# A helical minibinder for a nucleotidyl transferase domain

The target was a polymerase nucleotidyl transferase domain-containing protein from the Bacteroidota/Chlorobiota group.

Target sequence: MLLVEIAVDITGKIKDFVSELEKQNLHVEQVFLFGSYAKGTFNEWSDIDIAVVSNDFCGIRLFDKEKMIKAIAAIDFSLSPLPFRPEDFDESNLFVKEILETGIRII

Starting minibinder, 71 residues: MSEEIIERIREAIRQPNLGRKVEWLLMLVNYMEPADALEILEDMLEHVRDEEDRADIRRSYARQRVRLAAQ

In silico complex, binder last:
């Protein structure tokens, strides 16, 4: 399967996941794909690493991850979302800077 | 929680990337009936090798036993 065909499939899964979060009243402002799928180094068992930006996150990672677990279960267990509040998703955070420089914006 | 989702969880447990999913699965079992959660946690213990993850699974198992007894 060509890399572009895989990218279309992964993008479709991410958009379905975001739609599921919106159904649960979690408004998604941005999504960035990062990790192996963004770098093209993925395999069959790789996680789909995404940064999810929303004002509906409270900034406590455990609570914010719990808000997304039902959507992961409904769409695809390969999804590995990492929650961010918008004020925390900027270049002052070195991890976020890497996502912004090397990731792929989907939403 | 639907039976289809539970079966997809059982399939995920048999996959080689299970270790990356342990945190998510430990959150998810709290949304199951405790009897189903106990079965899922037992399946995870058969496949998870990392000692810290195994300890987390055992703690979750104990919590689900309490949930079951409270019914």
């Amino acid at each position: 399967m060509l890399l572009v065909e895989i990218a279309v499939d992964i993008t479709g899964k991410i958009k379905d996941f975001v739609s599921e979060l919106e159904k649960q009243n979690l408004h998604v402002e941005q999504v960035f794909l990062f990790g192996s799928y963004a770098k093209g180094t993925f395999n069959e068992w790789s996680d789909i690493d995404i940064a999810v930006v929303s004002n509906d996150f409270c900034g406590i990672r455990l609570f914010d991850k719990e808000k997304m677990i039902k959507a992961i279960a409904a769409i695809d267990f390969s999804l590995s979302p990492l929650p961010f509040r918008p004020e925390d998703f900027d270049e002052s955070n070195l991890f976020v800077k890497e996502i912004l420089e090397t990731g792929i914006r989907i939403i | 929680m639907s039976e289809e989702i539970i079966e997809r969880i059982r399939e995920a447990i048999r996959q080689p990337n299970l270790g990356r999913k342990v945190e998510w699965l430990l959150m998810l079992v709290n949304y199951m009936e405790p009897a189903d959660a106990l079965e899922i946690l037992e399946d995870m213990l058969e496949h998870v090798r990392d000692e810290e993850d195994r300890a987390d699974i055992r703690r979750s198992y104990a919590r689900q036993r309490v949930r079951l007894a409270a019914q």

The site included a helical stretch of the target from Leu62 to Ile75, the adjoining loop and strand around Phe77 and Leu79, and a separate loop carrying Trp45 and Asp47. The binder faced it with its first two helices and the loop between them.

All structures and outcomes here were computed rather than measured, so effects on binding are at best reasonable guesses.

## Helix 2 and the loop before it

The first round tried Leu28Trp, which gave a poorer predicted binder than the start. Leu28, on binder helix 2, had lain against the target's Ile69, Ala73 and Phe77. The variant could not be placed reliably, perhaps because an indole was too bulky for that hydrophobic patch.

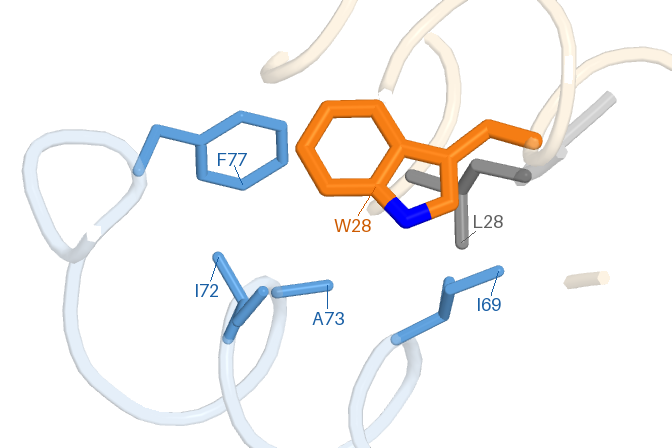
Leu28Trp, with the old side chain in gray, the new one in orange, and target residues Ile69, Ile72, Ala73 and Phe77 in blue. Each close-up shows one of several predicted models, with close polar atoms joined by dashes; the description keeps to bonds found in a majority of the models.

Round 2 combined Gln15Val, Pro16Ala, Trp24Gln and Met27Asp, and was far inferior by the score. The binder's loop residues 15 and 16 had rested on target Trp45, while Trp24 and Met27 covered the helical stretch around target Lys65. Loss of nonpolar surface may explain why no dependable pose emerged, though no single edit could be blamed.

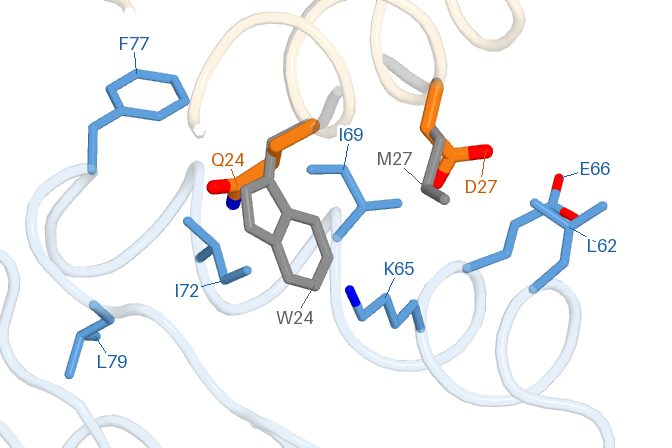
Trp24Gln and Met27Asp overlaid on the earlier pose, near target Lys65, Glu66, Ile69 and Ile72.

Lys21Glu alone made a much poorer predicted binder. This helix 2 lysine had formed a salt bridge with target Asp47 and touched Phe77. A carboxylate there would probably repel Asp47, which fits the variant's uncertain placement.

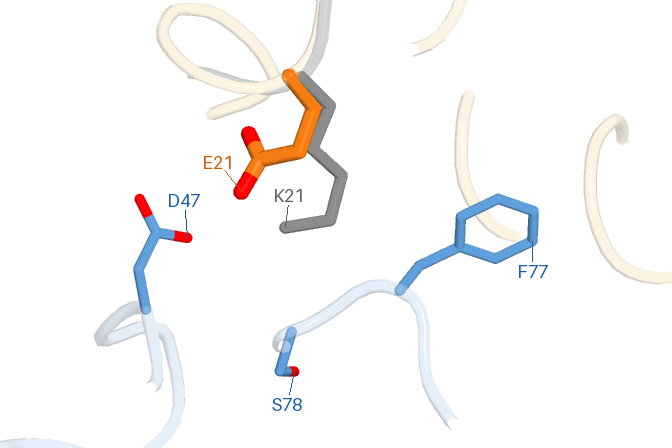
Lys21Glu overlaid on the earlier pose, with target Asp47, Phe77 and Ser78.

Tyr31Phe, further along helix 2, came out about level, so the starting design stayed. The tyrosine had hydrogen-bonded to target Glu66 and touched Lys70, whereas phenylalanine lay against Ile69 and Lys70. Binder Arg20 also lost contact with target Asp47. The hydroxyl appeared dispensable.

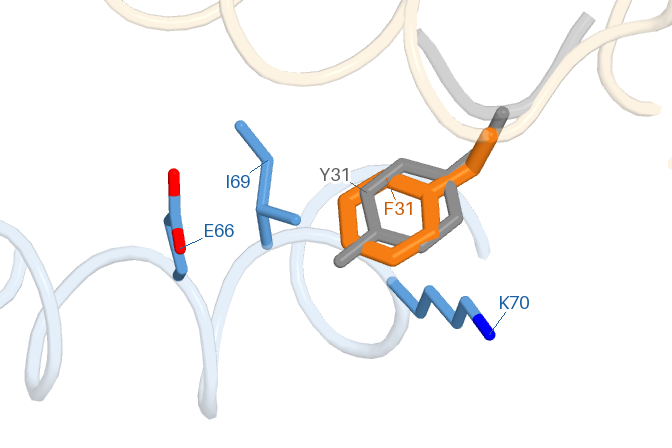
Tyr31Phe beside target Glu66, Ile69 and Lys70.

## Helices 1 and 2 against the target

In round 5, Ile9Ala was superior by the score and became the best design so far. This helix 1 position still touched target Phe77, and new contacts appeared nearby: binder Ile5 with target Ala73, Arg8 with Phe77, and Met27 with Ile69. The smaller side chain plausibly let the helices settle closer to the target.

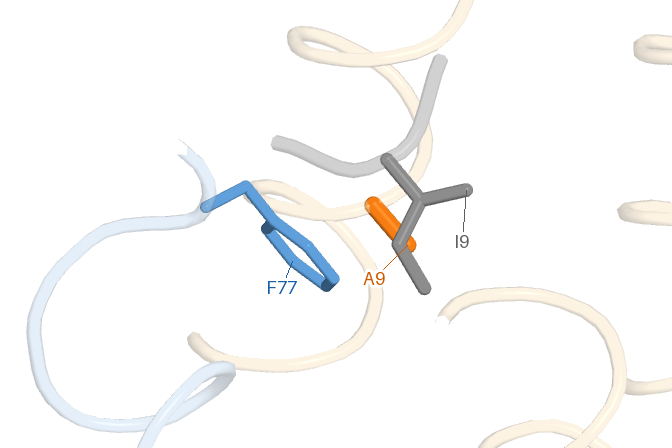
Ile9Ala next to target Phe77.

Added to that design, Met27Val yielded a poorer predicted binder. Methionine had reached target Lys65, Glu66 and Ile69. Valine kept only the latter two, and binder Tyr31 lost its hydrogen bond to Glu66. A short, branched side chain may have lacked the reach, and generally suits helices less well.

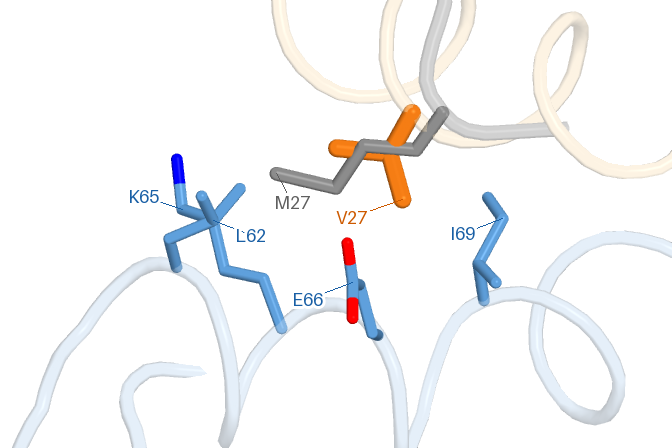
Met27Val with target Leu62, Lys65, Glu66 and Ile69.

Arg8Leu, Ala12Thr, Lys21Val and Met27Phe together were far inferior by the score. Binder residues 8, 12 and 21 had surrounded target Phe77, and Arg8 had donated a hydrogen bond to the target's Ala74 backbone, which leucine's side chain cannot do. Without a trustworthy pose, these changes could not be separated from the added bulk at 27.

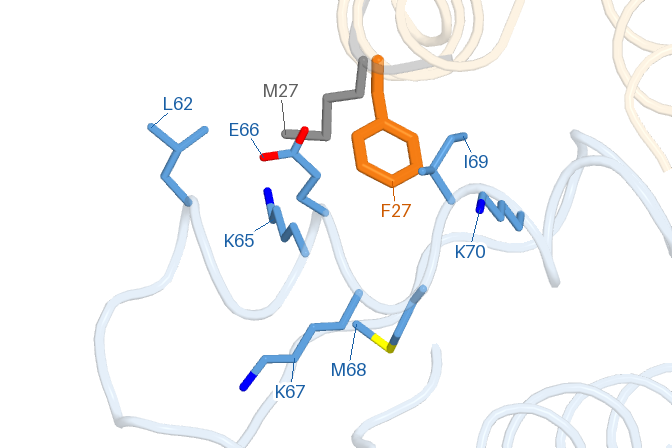
Met27Phe overlaid on the earlier pose, near target Lys65, Glu66 and Ile69.

Round 8, with Arg8Glu, Ala12Gly, Leu25Gly and Leu28Ile, produced a much poorer predicted binder. All the replaced residues had touched target Phe77. The glycines probably removed packing and loosened both helices, although the complex was too uncertain to confirm it.

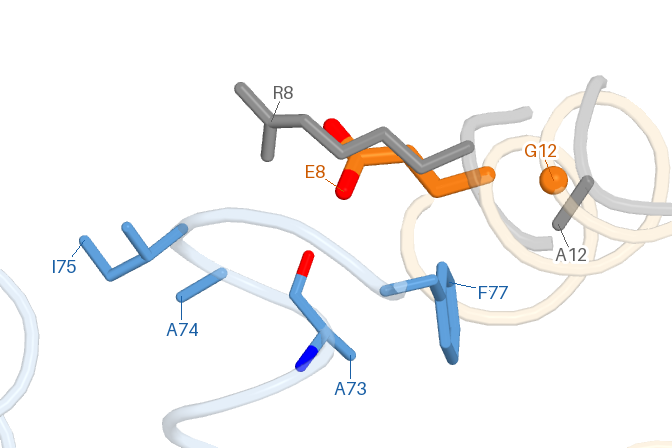
Arg8Glu and Ala12Gly with target Ala73, Ala74, Ile75 and Phe77.

The set Asn17Phe, Trp24Ile, Met27Glu and Tyr31His was also far inferior by the score, with no credible placement. Binder Asn17 had hydrogen-bonded to the backbone of target Trp45, a role unsuited to a phenyl ring. Glutamate at 27 would also have put negative charge beside target Glu66. Either could have contributed, as could the changed packing at 24 and 31.

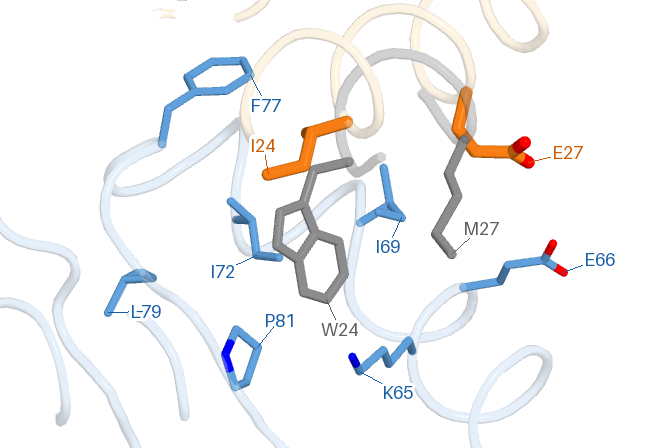
Trp24Ile and Met27Glu near target Lys65, Glu66, Ile69, Ile72 and Pro81.

Next came Arg20Lys, Glu23Trp, Trp24Phe and Leu28Lys, giving a much poorer predicted binder. Binder Arg20 and Glu23 had formed salt bridges with target Asp47 and Lys65, respectively. The new arrangement was unresolved, but removing the acid at 23 and putting a charge into Leu28's hydrophobic patch were both plausible costs.

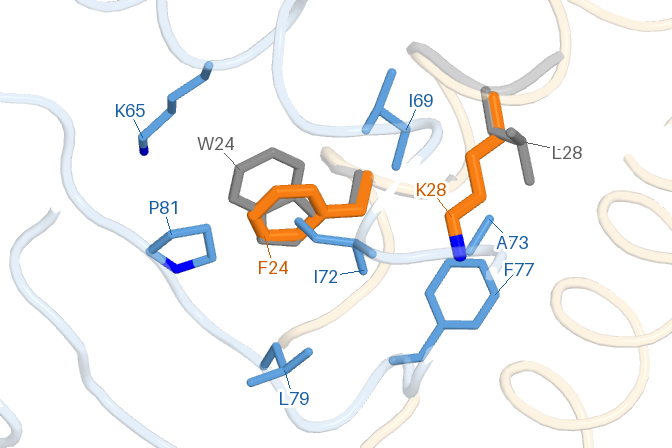
Trp24Phe and Leu28Lys overlaid on the earlier pose, near target Ile69, Ile72, Ala73 and Phe77.

## The middle of the interface and the helices behind it

Round 11 combined Trp24Arg, Glu39Asp, Val48Ala and Val66Ala, giving a better predicted binder, and all four were carried forward. Trp24 had lain against target Lys65, Ile69, Ile72 and Pro81. Arginine still touched both isoleucines, while adding a salt bridge to Asp47 and hydrogen bonds to the backbone of Phe77 and Leu79. Binder Tyr31 lost its hydrogen bond to target Glu66.

Arginine's aliphatic stem and charged tip suit such a mixed surface. The other edits, in helix 3, a loop and helix 4, made no lasting target contact, so Trp24Arg was the likeliest cause, though it was never tested alone.

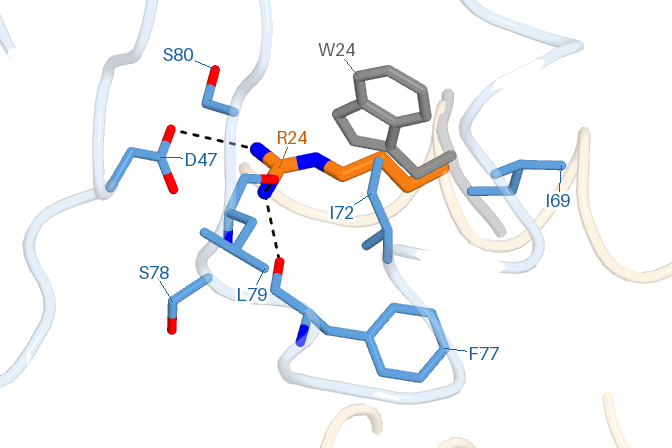
Trp24Arg with target Asp47, Ile69, Ile72, Phe77 and Leu79.

Against this new best design so far, Gln15Phe, Arg24Val, Leu28Phe and Tyr31Ile were far inferior by the score. The phenylalanines kept their predecessors' partners, but Val24 reached only target Ile72, and Ile31 only Lys70. Losing the arginine's polar network probably accounted for part of the fall.

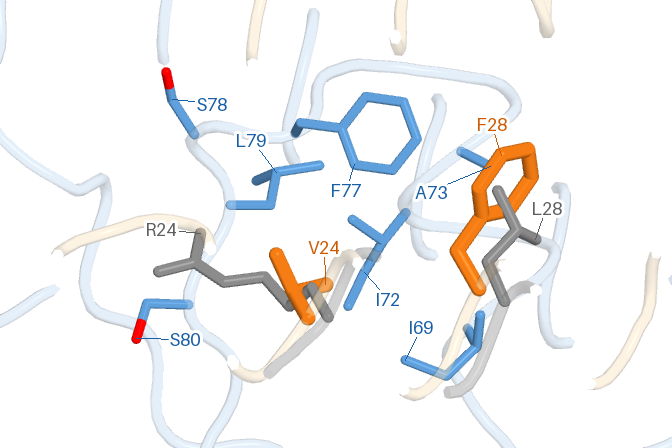
Arg24Val and Leu28Phe near target Ile69, Ile72, Ala73 and Phe77.

Glu52Asp left the score essentially unchanged and was not kept. This helix 4 position had no persistent target contact with either acid, so shortening it presumably mattered little.

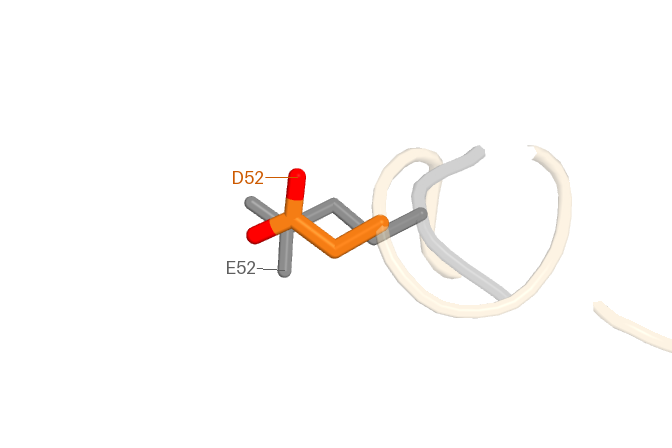
Glu52Asp, with no target residue near enough to draw.

Arg59Glu, also on helix 4, was about equal by the score and was likewise set aside. Neither residue engaged the target steadily. Binder Tyr31 regained its hydrogen bond to target Glu66 without evident benefit, echoing Tyr31Phe.

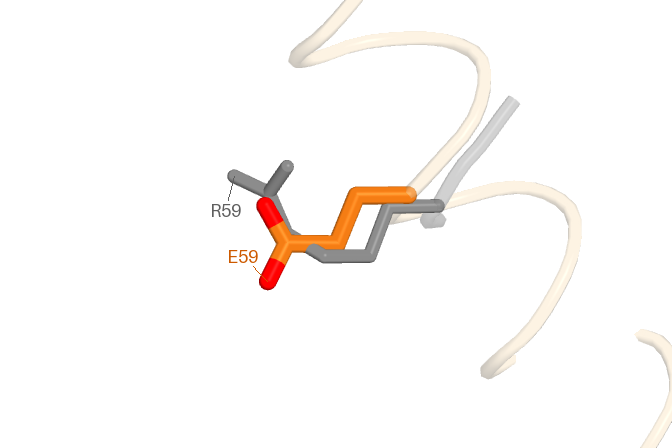
Arg59Glu, with no target residue within drawing distance.

Round 15 brought Ala9Ile, Arg24Leu, Arg58Leu and Ala66Glu, and the result was a much poorer predicted binder. Leu24 kept contact with target Ile69 and Ile72 but made none of arginine's polar bonds. Ile9 still touched Phe77, and positions 58 and 66 remained off the interface. Binder Arg8 lost its hydrogen bond to target Ala74, Leu25 left Phe77 and Met27 left Lys65, although Tyr31 bonded to Glu66 again. The edits at 9 and 24 may both have contributed.

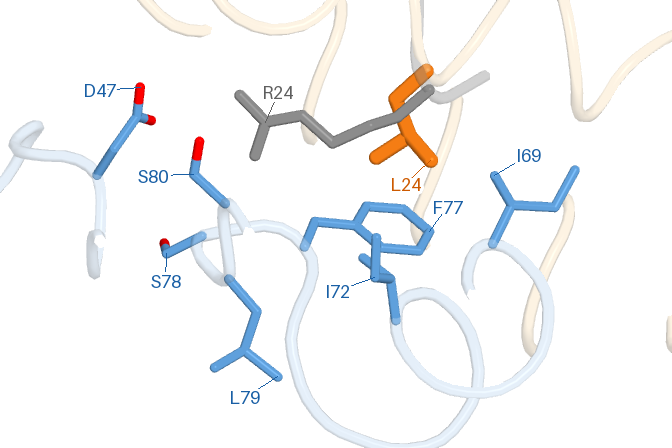
Arg24Leu with target Asp47, Ile69, Ile72, Phe77 and Leu79.

## Around the target's Trp45 and Phe77

Pro16Leu on its own was far inferior by the score. The binder's proline had rested on target Trp45, whereas leucine found no stable partner. Binder Asn17 also lost its packing against Trp45, and Arg20 its contact with Asp47. Proline's rigid ring probably both shaped the loop and fitted the indole.

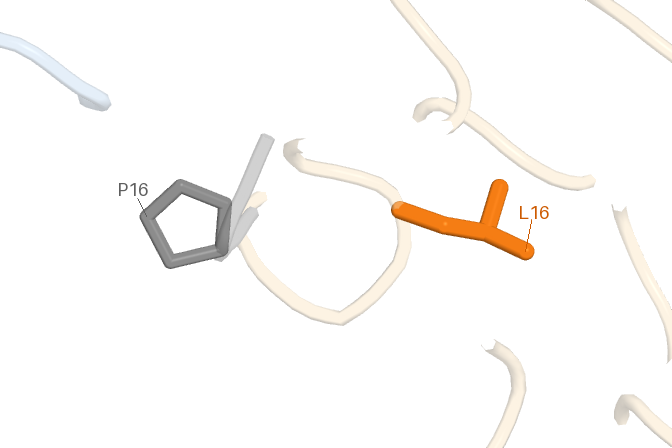
Pro16Leu, with the old binder overlaid on the new pose and no target residue near enough to draw.

Ile5Tyr, Lys21Ser, Leu25Val and Leu28Met gave a much poorer predicted binder whose position was uncertain. Binder Ile5 had touched target Ala73, and the other three had lined Phe77. Changing so many shapes at once may have spoiled that fit.

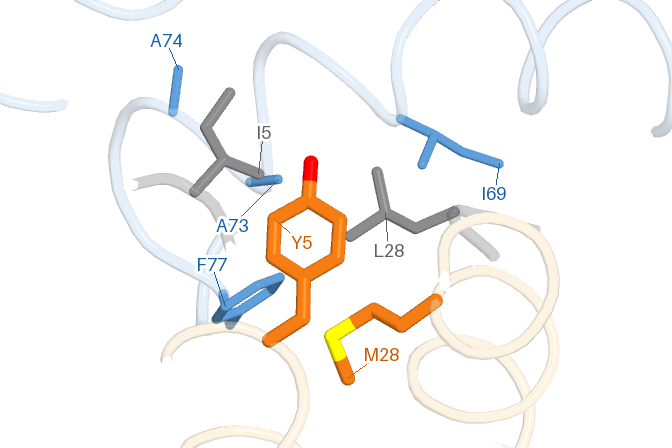
Leu28Met and Ile5Tyr with target Ile69, Ala73, Ala74 and Phe77.

With Arg8Glu, Gln15Val, Lys21Gln and Glu23Trp, the design was far inferior by the score and could not be placed convincingly. Binder Arg8 had hydrogen-bonded to the backbone of target Ala73 and Ala74, near a helix end that generally favors positive charge. Glutamate would suit that poorly, and tryptophan could not replace Glu23's salt bridge to target Lys65. The individual effects remained unknown.

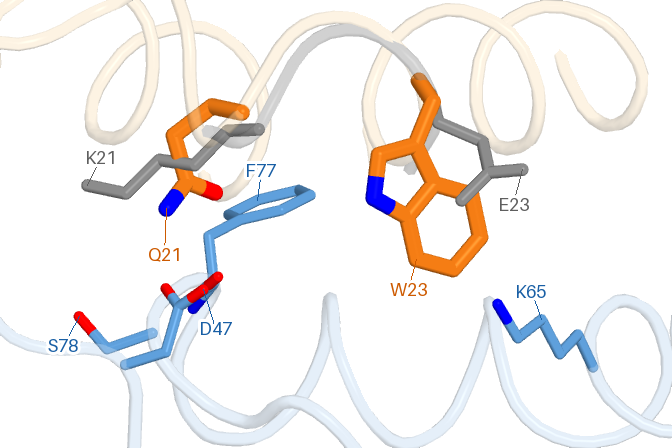
Glu23Trp and Lys21Gln overlaid on the earlier pose, with target Asp47, Lys65, Phe77 and Ser78.

## The interface as a whole

The best design overall came from round 11 and carried Ile9Ala, Trp24Arg, Glu39Asp, Val48Ala and Val66Ala. It was a far better predicted binder than the start, with a confidently modelled interface.

Final sequence: MSEEIIERAREAIRQPNLGRKVERLLMLVNYMEPADALDILEDMLEHARDEEDRADIRRSYARQRARLAAQ

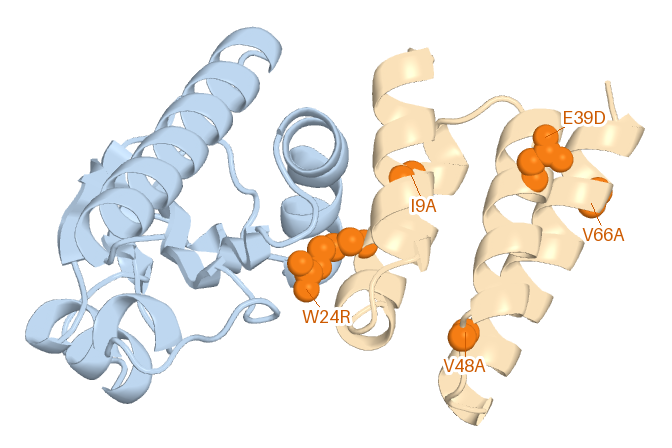
The final complex, with the target in pale blue, the binder in pale orange and side chains that differ from the start as orange spheres.

The predictions favored arginine at binder position 24, linking the target's isoleucines, Asp47 and exposed backbone. Around target Phe77 they favored a small alanine at 9, alongside Arg8, Ala12, Lys21, Leu25 and Leu28. Pro16, flanked by Gln15 and Asn17, suited target Trp45. The target's helical stretch was met by an acid at 23, a long methionine at 27 and an aromatic ring at 31, with or without its hydroxyl. Support for positions 8, 12, 15, 17, 23, 24 and 25 came only from contacts and combined edits. Single edits argued for avoiding leucine at 16, negative charge at 21, a short branched residue at 27 and tryptophan's bulk at 28.